# An antibody Fv against a polyketide synthase regulator

An arginine on a target helix stood out at this site, with both antibody chains gathered around it. The target was the regulator of polyketide synthase expression from Mycolicibacterium chitae, possibly a single domain of it.

Target sequence: MLGPLALDSPEAERLRSTLRAYYACGGSKVAASSTLLVHEKTVAYRLRQASRQLGVSIDDHRVDTEAALSVLSVMR

Starting Fv: VH: EVQLVESGGGLVQPGGSLRLSCAASGYTSSDAEVNWVRQAPGKGLEWVGRINPSTGVSQYSGKFKGRFTISADTSKNTAYLQMNSLRAEDTAVYYCARTTYIDDEPDVVWGQGTLVTVSS VL: DIQMTQSPSSLSASVGDRVTITCRSSQSIYTRSFGDDLEWYQQKPGKAPKLLIYKASELQSGVPSRFSGSGSGTDFTLTISSLQPEDFATYYCFQDGVTTDTFGQGTKVEIK

A model of the two together, with the target as the first chain:
């Protein structure tokens, strides 16, 4: 499901954290950027990279993606 | 300034294989995507696939799935296109294009292209 | 793969003419996260393509303001407000998708 996003690396964790914030903020990049304390453009960049690694639209596959992120955070 | 040079093109027989290289020089970002695009003589542009060299994640046009493989060697700043089971219809100029995003604006650098001719 | 269909396939025009090229996708390319990731490229014979427009309507740095892009969803347009001698070329639309990208078939703009 998560593919490379499941890797235990700082790079993958930044992308996962950004996705979680994006989803928690109802799909708002502006709100996610405030939560993460980064520029909105950094959020946009990270979301593009996450989309590439998932191989699916992050907006169309929210439920499955968000569930997979939640499972991974509990197991660690 | 980033410059890209494709190499490895040439004449190959049908059924043969060929590996193209796309070498980058100058300052490069680790967050780039490298795309392969081809153009048959007198025809339009056709997207082949891409790779993010830092993650190894690649995507392909369904038209080429199973015959072409894209890889990268970050230590050499080089991406590769491995082409197998070549057919006459694969005759084309092959370009690589490197895209980075600055403030969500794409910055695209193209190589000059390398010609692959598939003929007996 | 999303199909991108350009119209017309070719056209003849004179310097100073207003030129309009359309591009239609087989399905909407809009996303909430990225908008319409539609690009327009120019290619002259023997040269690599040059990016003109990104995100359907944003002019790439260094591209003359006579070029503009518009549209959303499935229907997109490239406009050259006053054709110049250096604008005789082939133009391609390009969608930057999540999994696959697609070029349109191209529109050749020739001297009348």
């Amino acid at each position: 499901m998560l593919g490379p996003l499941a890797l235990d690396s700082p790079e993958a964790e930044r992308l996962r954290s950004t996705l979680r914030a994006y989803y928690a903020c109802g799909g708002s990049k502006v709100a996610a950027s405030s939560t993460l304390l980064v520029h909105e453009k950094t959020v946009a960049y990270r979301l593009r990279q996450a989309s590439r690694q998932l191989g699916v639209s992050i907006d169309d596959h929210r439920v499955d993606t968000e569930a997979a992120l939640s499972v991974l955070s509990v197991m660690r | 300034e980033v410059q890209l040079v494709e190499s490895g093109g040439g004449l190959v027989q049908p059924g043969g294989s060929l590996r193209l290289s796309c070498a980058a020089s100058g300052y490069t970002s680790s967050d780039a995507e490298v795309n392969w695009v081809r153009q048959a003589p007198g025809k339009g542009l056709e997207w082949v696939g891409r790779i993010n060299p830092s993650t190894g994640v690649s995507q392909y046009s369904g038209k080429f799935k199973g015959r072409f493989t894209i890889s990268a060697d970050t230590s050499k700043n080089t991406a590769y296109l491995q082409m197998n089971s070549l057919r006459a219809e694969d005759t084309a100029v092959y370009y690589c294009a490197r895209t980075t995003y600055i403030d969500d604006e794409p910055d695209v650098v193209w190589g000059q292209g390398t010609l692959v001719t598939v003929s007996s | 793969d999303i199909q991108m269909t350009q119209s017309p396939s070719s056209l003849s025009a004179s310097v100073g003419d207003r030129v309009t090229i359309t591009c239609r996708s087989s399905q909407s390319i809009y996303t909430r996260s990225f908008g319409d990731d539609l690009e327009w490229y120019q290619q002259k014979p023997g040269k690599a393509p040059k990016l003109l427009i990104y995100k359907a309507s944003e002019l790439q740095s260094g591209v003359p303001s006579r070029f503009s892009g518009s549209g959303s969803g499935t229907d997109f347009t490239l406009t050259i407000s006053s054709l110049q001698p250096e604008d005789f070329a082939t133009y391609y639309c390009f969608q930057d998708g999540v999994t696959t990208d697609t070029f349109g078939q191209g529109t050749k703009v020739e001297i009348k």

Every structure and outcome here came from computation, and none from an assay. Numbering is sequential along each chain. Binder residues are marked heavy or light; all others, such as that arginine, Arg52, are the target's. Each candidate was made from, and compared with, the working design, the best so far.

## Heavy V57E, light T31W and G97E

Heavy Val57 rested against Pro4 and Gln53, light Thr31 grazed Asp59, and the light Gly97 backbone hydrogen-bonded to Arg52. The predicted verdict was a large loss. No reliable pose emerged, leaving the cause unresolved.

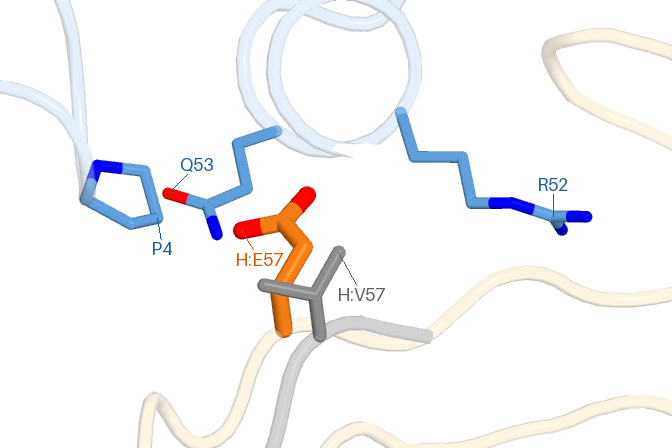
Heavy V57E near Pro4, Arg52 and Gln53, with the old side chain gray, the new one orange and target residues blue. Only one of the repeated predictions is pictured each time, with dashes for its possible hydrogen bonds; the discussion ignores those that don't recur across predictions.

## Heavy D31G and E33Y, light S33G

Heavy Asp31 hydrogen-bonded to Tyr45, heavy Glu33 formed a salt bridge with Arg52, and light Ser33 touched Lys29, Ile58 and Asp59. The substitutions were predicted to destabilize binding severely. The pose was uncertain; removing several polar anchors together may have been too much.

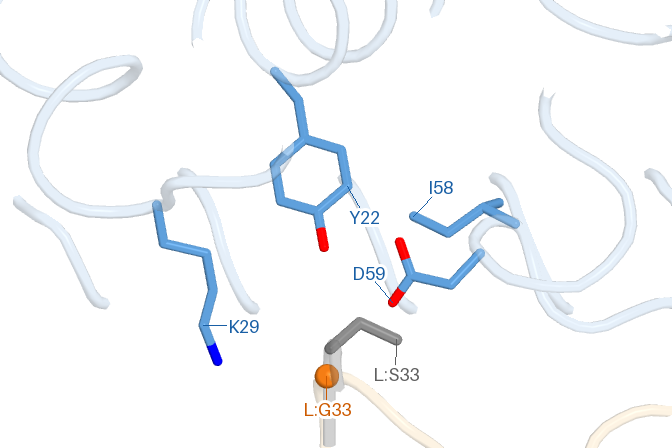
Light S33G near Tyr22, Lys29, Ile58 and Asp59.

## Light V98I

Light Val98, in CDR-L3, lay against Gly55 and Val56. Predicted affinity stayed flat. Isoleucine also reached Ser51 and Ser57, so this loop apparently had room for another carbon without rewarding it.

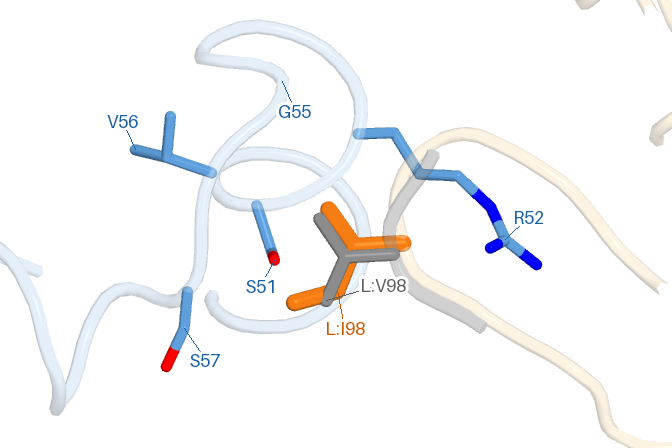
Light V98I with Ser51, Gly55, Val56 and Ser57.

## Heavy D31N

Heavy Asp31, in CDR-H1, leaned on Tyr45 and hydrogen-bonded to it. The substitution was computed to be inconsequential. Asparagine kept the packing without the bond, suggesting that neither bond nor charge mattered much here.

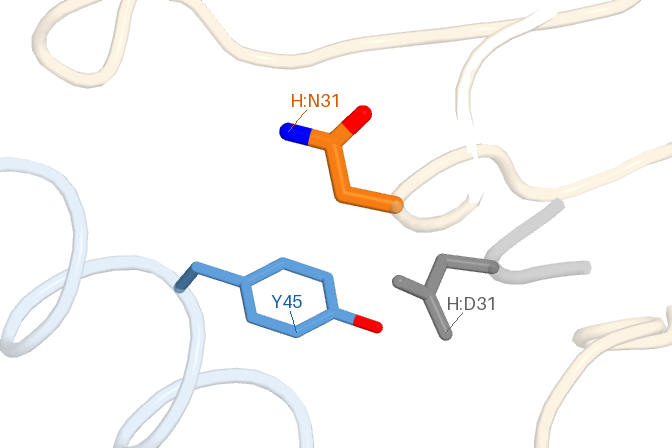
Heavy D31N beside Tyr45.

## Heavy E33W and R50E, light R32D

Heavy Glu33 and heavy Arg50 both met Arg52, one with opposite charge and one with the same. Light Arg32 touched Gly26 and Gly27. The candidate was modelled as a badly impaired binder. With no dependable pose, no single substitution could be blamed.

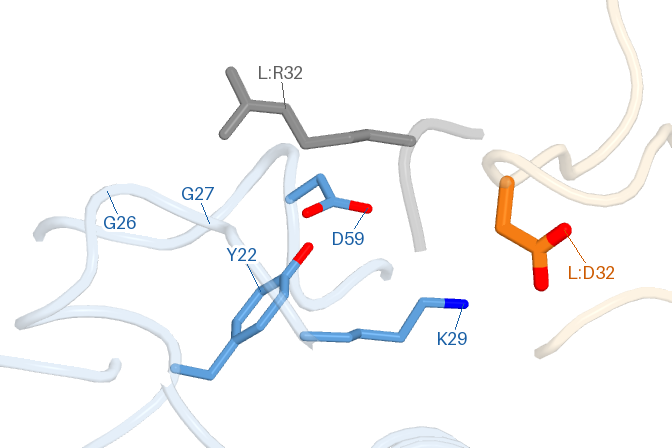
Light R32D laid onto the earlier design's pose, near Gly26, Gly27, Lys29 and Asp59.

## Light S33T

Light Ser33, in CDR-L1, hydrogen-bonded to Lys29 and Asp59 and touched Ile58. The predicted verdict was neutral. Threonine added contacts with Tyr22 and Leu47 while keeping the old ones, probably because it retained the hydroxyl.

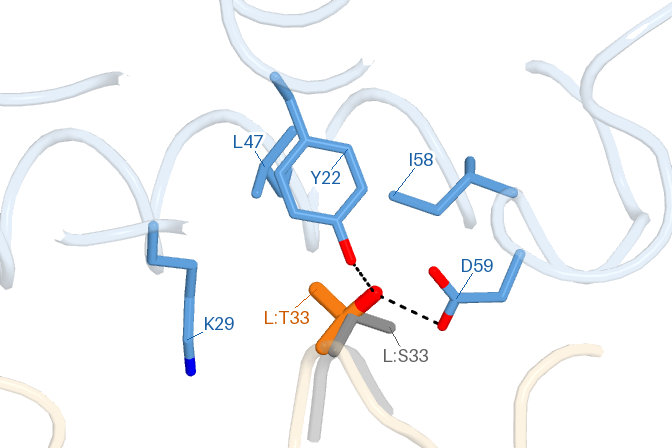
Light S33T among Tyr22, Lys29, Leu47, Ile58 and Asp59.

## Light D37S

Light Asp37, in CDR-L1, formed a salt bridge with Arg48. The substitution was predicted to stabilize binding, and this became the working design.

Serine only brushed Arg48, which also lost its contacts with heavy Tyr101 and heavy Asp104. Meanwhile heavy Asp103 gained a hydrogen bond to Thr42, and light Arg32 one to Lys29. A smaller, neutral residue may have let the loops settle differently, though the contacts did not fully explain the gain.

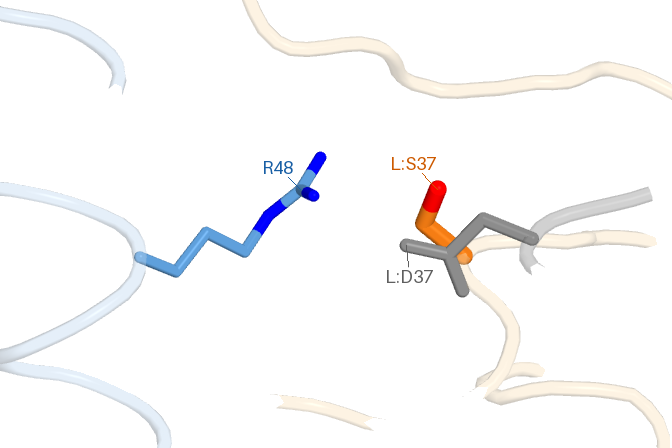
Light D37S beside Arg48.

## Heavy V57L and D103N, light R32G

Heavy Val57 touched Pro4, heavy Asp103 met Lys41 and Thr42, and light Arg32 met Gly27 and Lys29. Predicted affinity went down. The pose shifted: leucine lay against Arg52 and Gln53, asparagine found no lasting partner, and glycine merely grazed Asp59. Loosening two loops at once was a plausible cause.

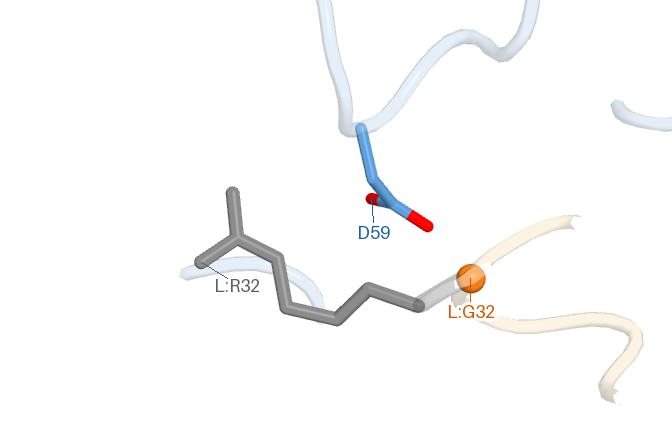
Light R32G near Asp59, with the old binder laid onto the new pose.

## Heavy R50Y and Y101L, light R32S

Heavy Arg50 sat against the similarly charged Arg52, heavy Tyr101 against Tyr45, and light Arg32 against Gly27 and Lys29. The combination made no real difference to predicted binding. Tyrosine still touched Arg52, leucine covered Thr42 and Tyr45, and serine bonded to Lys29 and Asp59. Heavy Asp103 lost its contacts, so gains and losses may have cancelled.

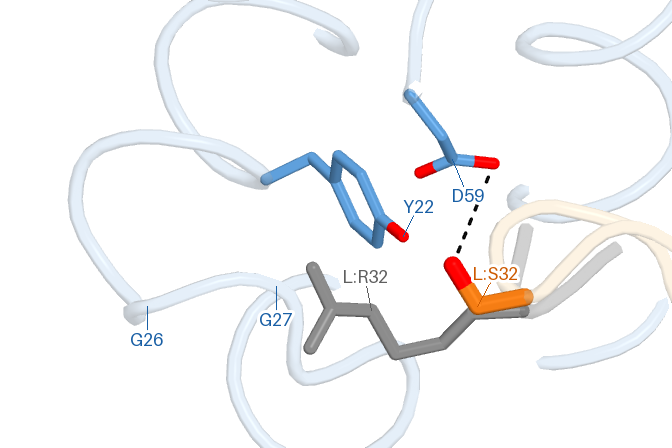
Light R32S near Tyr22, Gly26, Gly27 and Asp59.

## Heavy Y101R, light D96Y and V98R

Heavy Tyr101 touched Tyr45, light Asp96 formed salt bridges with Arg48 and Arg52, and light Val98 lay on Ser51, Gly55 and Val56. The computed result was a much poorer binder. The pose moved, both bridges vanished, heavy Arg101 sat near Arg52, and light Arg98 made only glancing contacts. Extra positive charge probably suited this basic helix poorly.

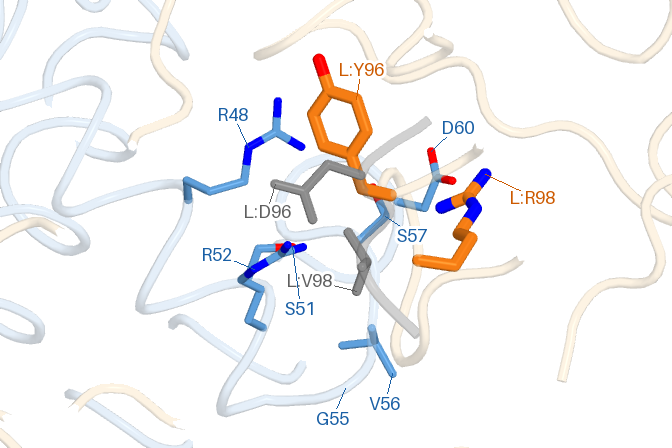
Light V98R and D96Y near Arg48, Ser51, Arg52, Gly55 and Val56.

## Light T31V, G35D and D36P

In CDR-L1, light Thr31 grazed Asp59, while light Gly35 and light Asp36 had no lasting target contacts. The predicted verdict was a large loss. In a shifted pose, valine had no steady partner, proline brushed Arg48, and aspartate bonded to Ser57 but approached Asp59. Repulsion or a distorted loop could have been responsible, since losing glycine and adding proline both restrict the backbone.

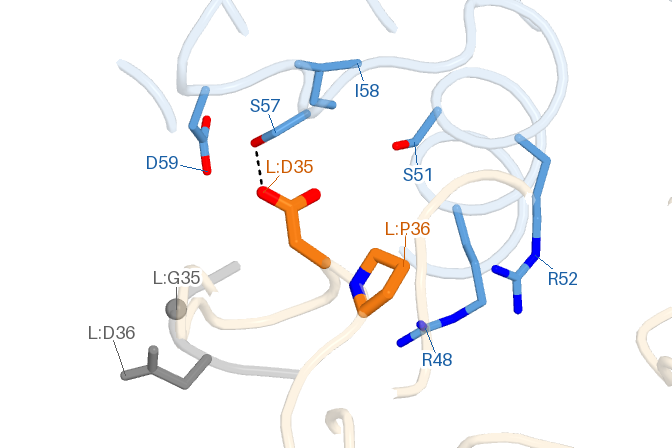
Light G35D and D36P near Arg48, Ser57 and Asp59, with the old binder laid onto the new pose.

## Heavy E33K and S54R, light S37Y

Heavy Glu33 paired with Arg52, heavy Ser54 had no steady partner, and light Ser37 brushed Arg48. Modelled binding was strongly destabilized. The new arginine paired with Glu11 and tyrosine lay on Arg48, but lysine faced both Arg48 and Arg52. That charge reversal was a likely, though unisolated, cause.

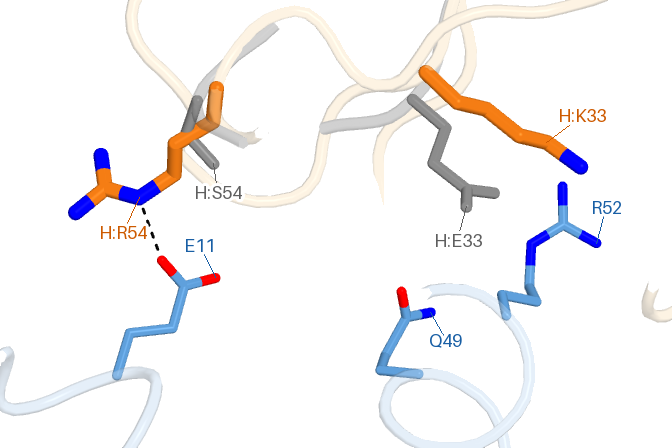
Heavy E33K and S54R near Glu11, Gln49 and Arg52.

## Heavy N52R, light R32H and D101K

Heavy Asn52 grazed Gln49 and Gln53, light Arg32 met Gly27 and Lys29, and light Asp101 grazed Arg52. Predicted affinity fell sharply. Histidine kept the old contacts and added Tyr22, while lysine had no stable partner. The new arginine pressed against Arg52, perhaps disrupting its salt bridge with heavy Glu33, which disappeared.

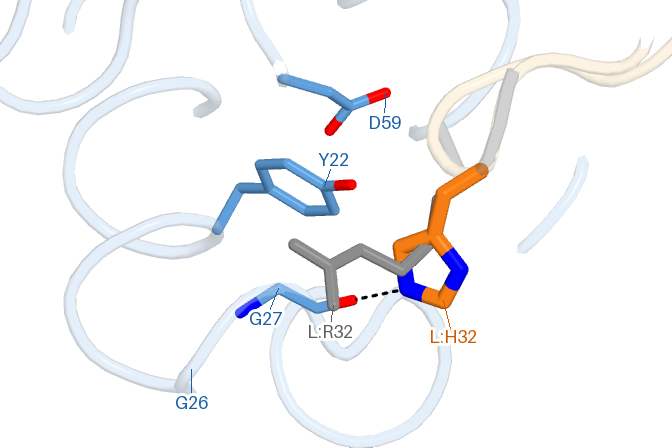
Light R32H near Tyr22, Gly26, Gly27 and Asp59.

## Heavy E33S and Y101F, light S37G

Heavy Glu33 paired with Arg52, heavy Tyr101 in CDR-H3 touched Tyr45, and light Ser37 brushed Arg48. The combination was computed to be beneficial and became the working design.

Phenylalanine spread across Lys41, Thr42 and Tyr45, glycine still brushed Arg48, and serine gave up the salt bridge. Heavy Asp104 reached His39 and Thr42, and heavy Asp31 paired with Arg14. Better CDR-H3 seating may have outweighed the lost bridge, but no substitution was tested alone.

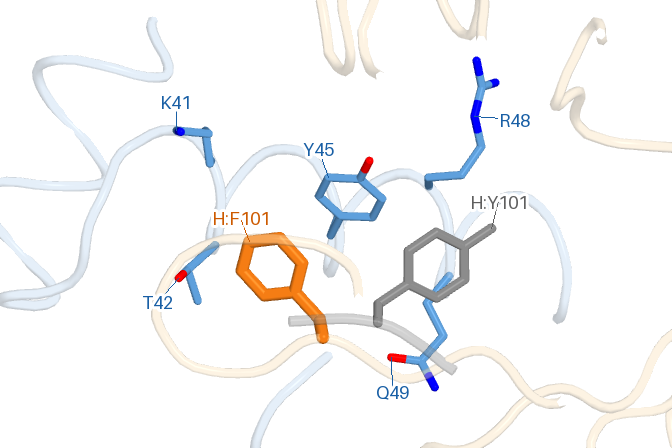
Heavy Y101F near Lys41, Thr42 and Tyr45.

## Heavy S33E and N52H, light V98I

Heavy Ser33 lacked a steady contact, heavy Asn52 in CDR-H2 grazed Gln49 and Gln53, and light Val98 touched Arg48, Ser51 and Val56. The candidate was predicted to be an improved binder and became the working design.

Glutamate restored the Arg52 bridge and bonded to Gln49. Histidine bonded to Glu11 and touched Gln53, while isoleucine lay on Ser51 and Ser57. Since light V98I alone had been neutral, the heavy substitutions seemed likelier contributors, although the background had changed.

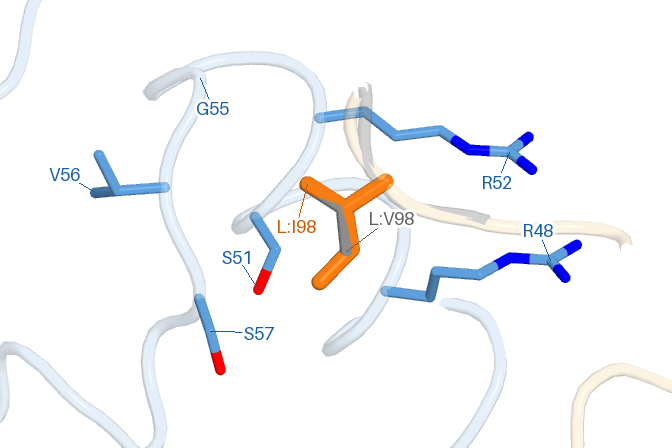
Light V98I near Arg48, Ser51, Val56 and Ser57.

## Heavy D31T and F101Y, light D96S

Heavy Asp31 paired with Arg14 beside Glu11, heavy Phe101 covered Lys41, Thr42 and Tyr45, and light Asp96 bridged Arg48 and Arg52. The predicted verdict was a loss. Threonine's backbone bonded to Gln49, tyrosine kept only Tyr45, and serine held the two arginines by hydrogen bonds alone. Lost charge pairing and narrower packing probably contributed.

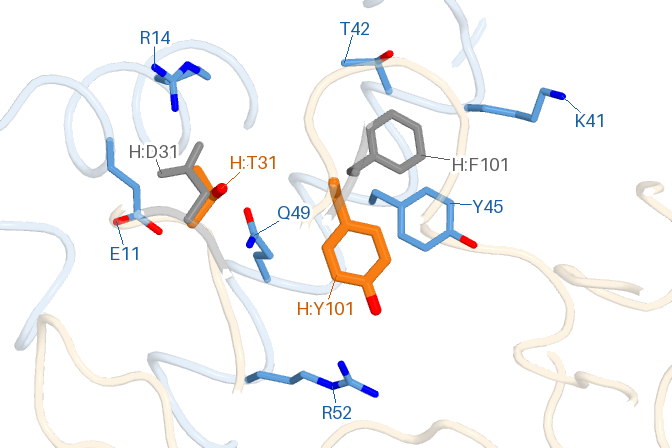
Heavy F101Y and D31T near Arg14, Lys41, Thr42, Tyr45 and Gln49.

## Heavy D104Y, light G35T and D96Y

Heavy Asp104 met His39, Lys41 and Thr42, light Gly35 grazed Lys29, and light Asp96 bridged Arg48 and Arg52. The substitutions were predicted to destabilize binding greatly. Heavy Tyr104 lay on His39 and Lys41, light Tyr96 on Arg48, and threonine had no steady partner. Aromatic packing apparently could not replace the aspartates' polar bonds.

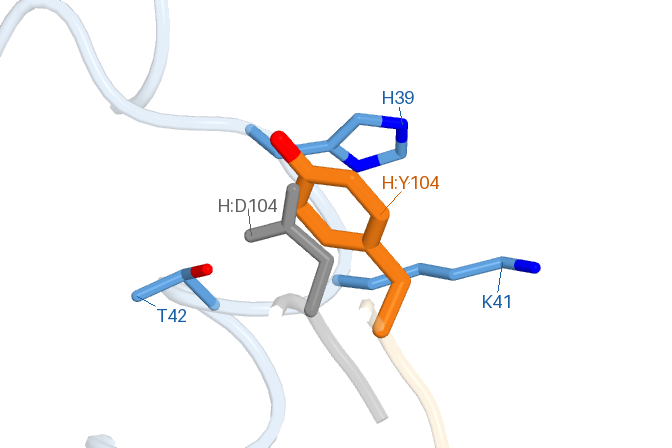
Heavy D104Y beside His39, Lys41 and Thr42.

## The best design and what the target favored

The best design came from the heavy S33E, heavy N52H and light V98I candidate. It differed from the start by heavy N52H and Y101F and light D37G and V98I. Its predicted binding was far better, with a confidently modelled interface.

Final Fv: VH: EVQLVESGGGLVQPGGSLRLSCAASGYTSSDAEVNWVRQAPGKGLEWVGRIHPSTGVSQYSGKFKGRFTISADTSKNTAYLQMNSLRAEDTAVYYCARTTFIDDEPDVVWGQGTLVTVSS VL: DIQMTQSPSSLSASVGDRVTITCRSSQSIYTRSFGDGLEWYQQKPGKAPKLLIYKASELQSGVPSRFSGSGSGTDFTLTISSLQPEDFATYYCFQDGITTDTFGQGTKVEIK

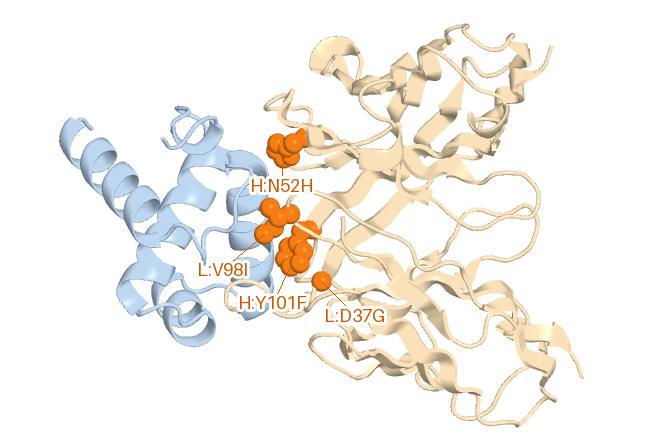
The final complex, target pale blue and binder pale orange, with side chains differing from the start as orange spheres.

The predictions favored well-placed acids around Arg48 and Arg52. Every candidate replacing light Asp96 fared worse, though always with other substitutions. Heavy Glu33 and light Asp101 also paired with Arg52, although one gain came without heavy Glu33. At light 37, serine beat aspartate, and glycine was carried forward.

Around this center, the favored design had phenylalanine at heavy 101 over Lys41, Thr42 and Tyr45, aspartate at heavy 104 bonding to Thr42, and histidine at heavy 52 reaching Glu11. Light 33 accepted either small hydroxyl side chain beside Asp59, and light 98 either valine or isoleucine.

On the evidence of combined substitutions, the predictions argued against adding positive charge near Arg48 and Arg52, trading anchoring aspartates for tyrosine, and replacing light Gly35.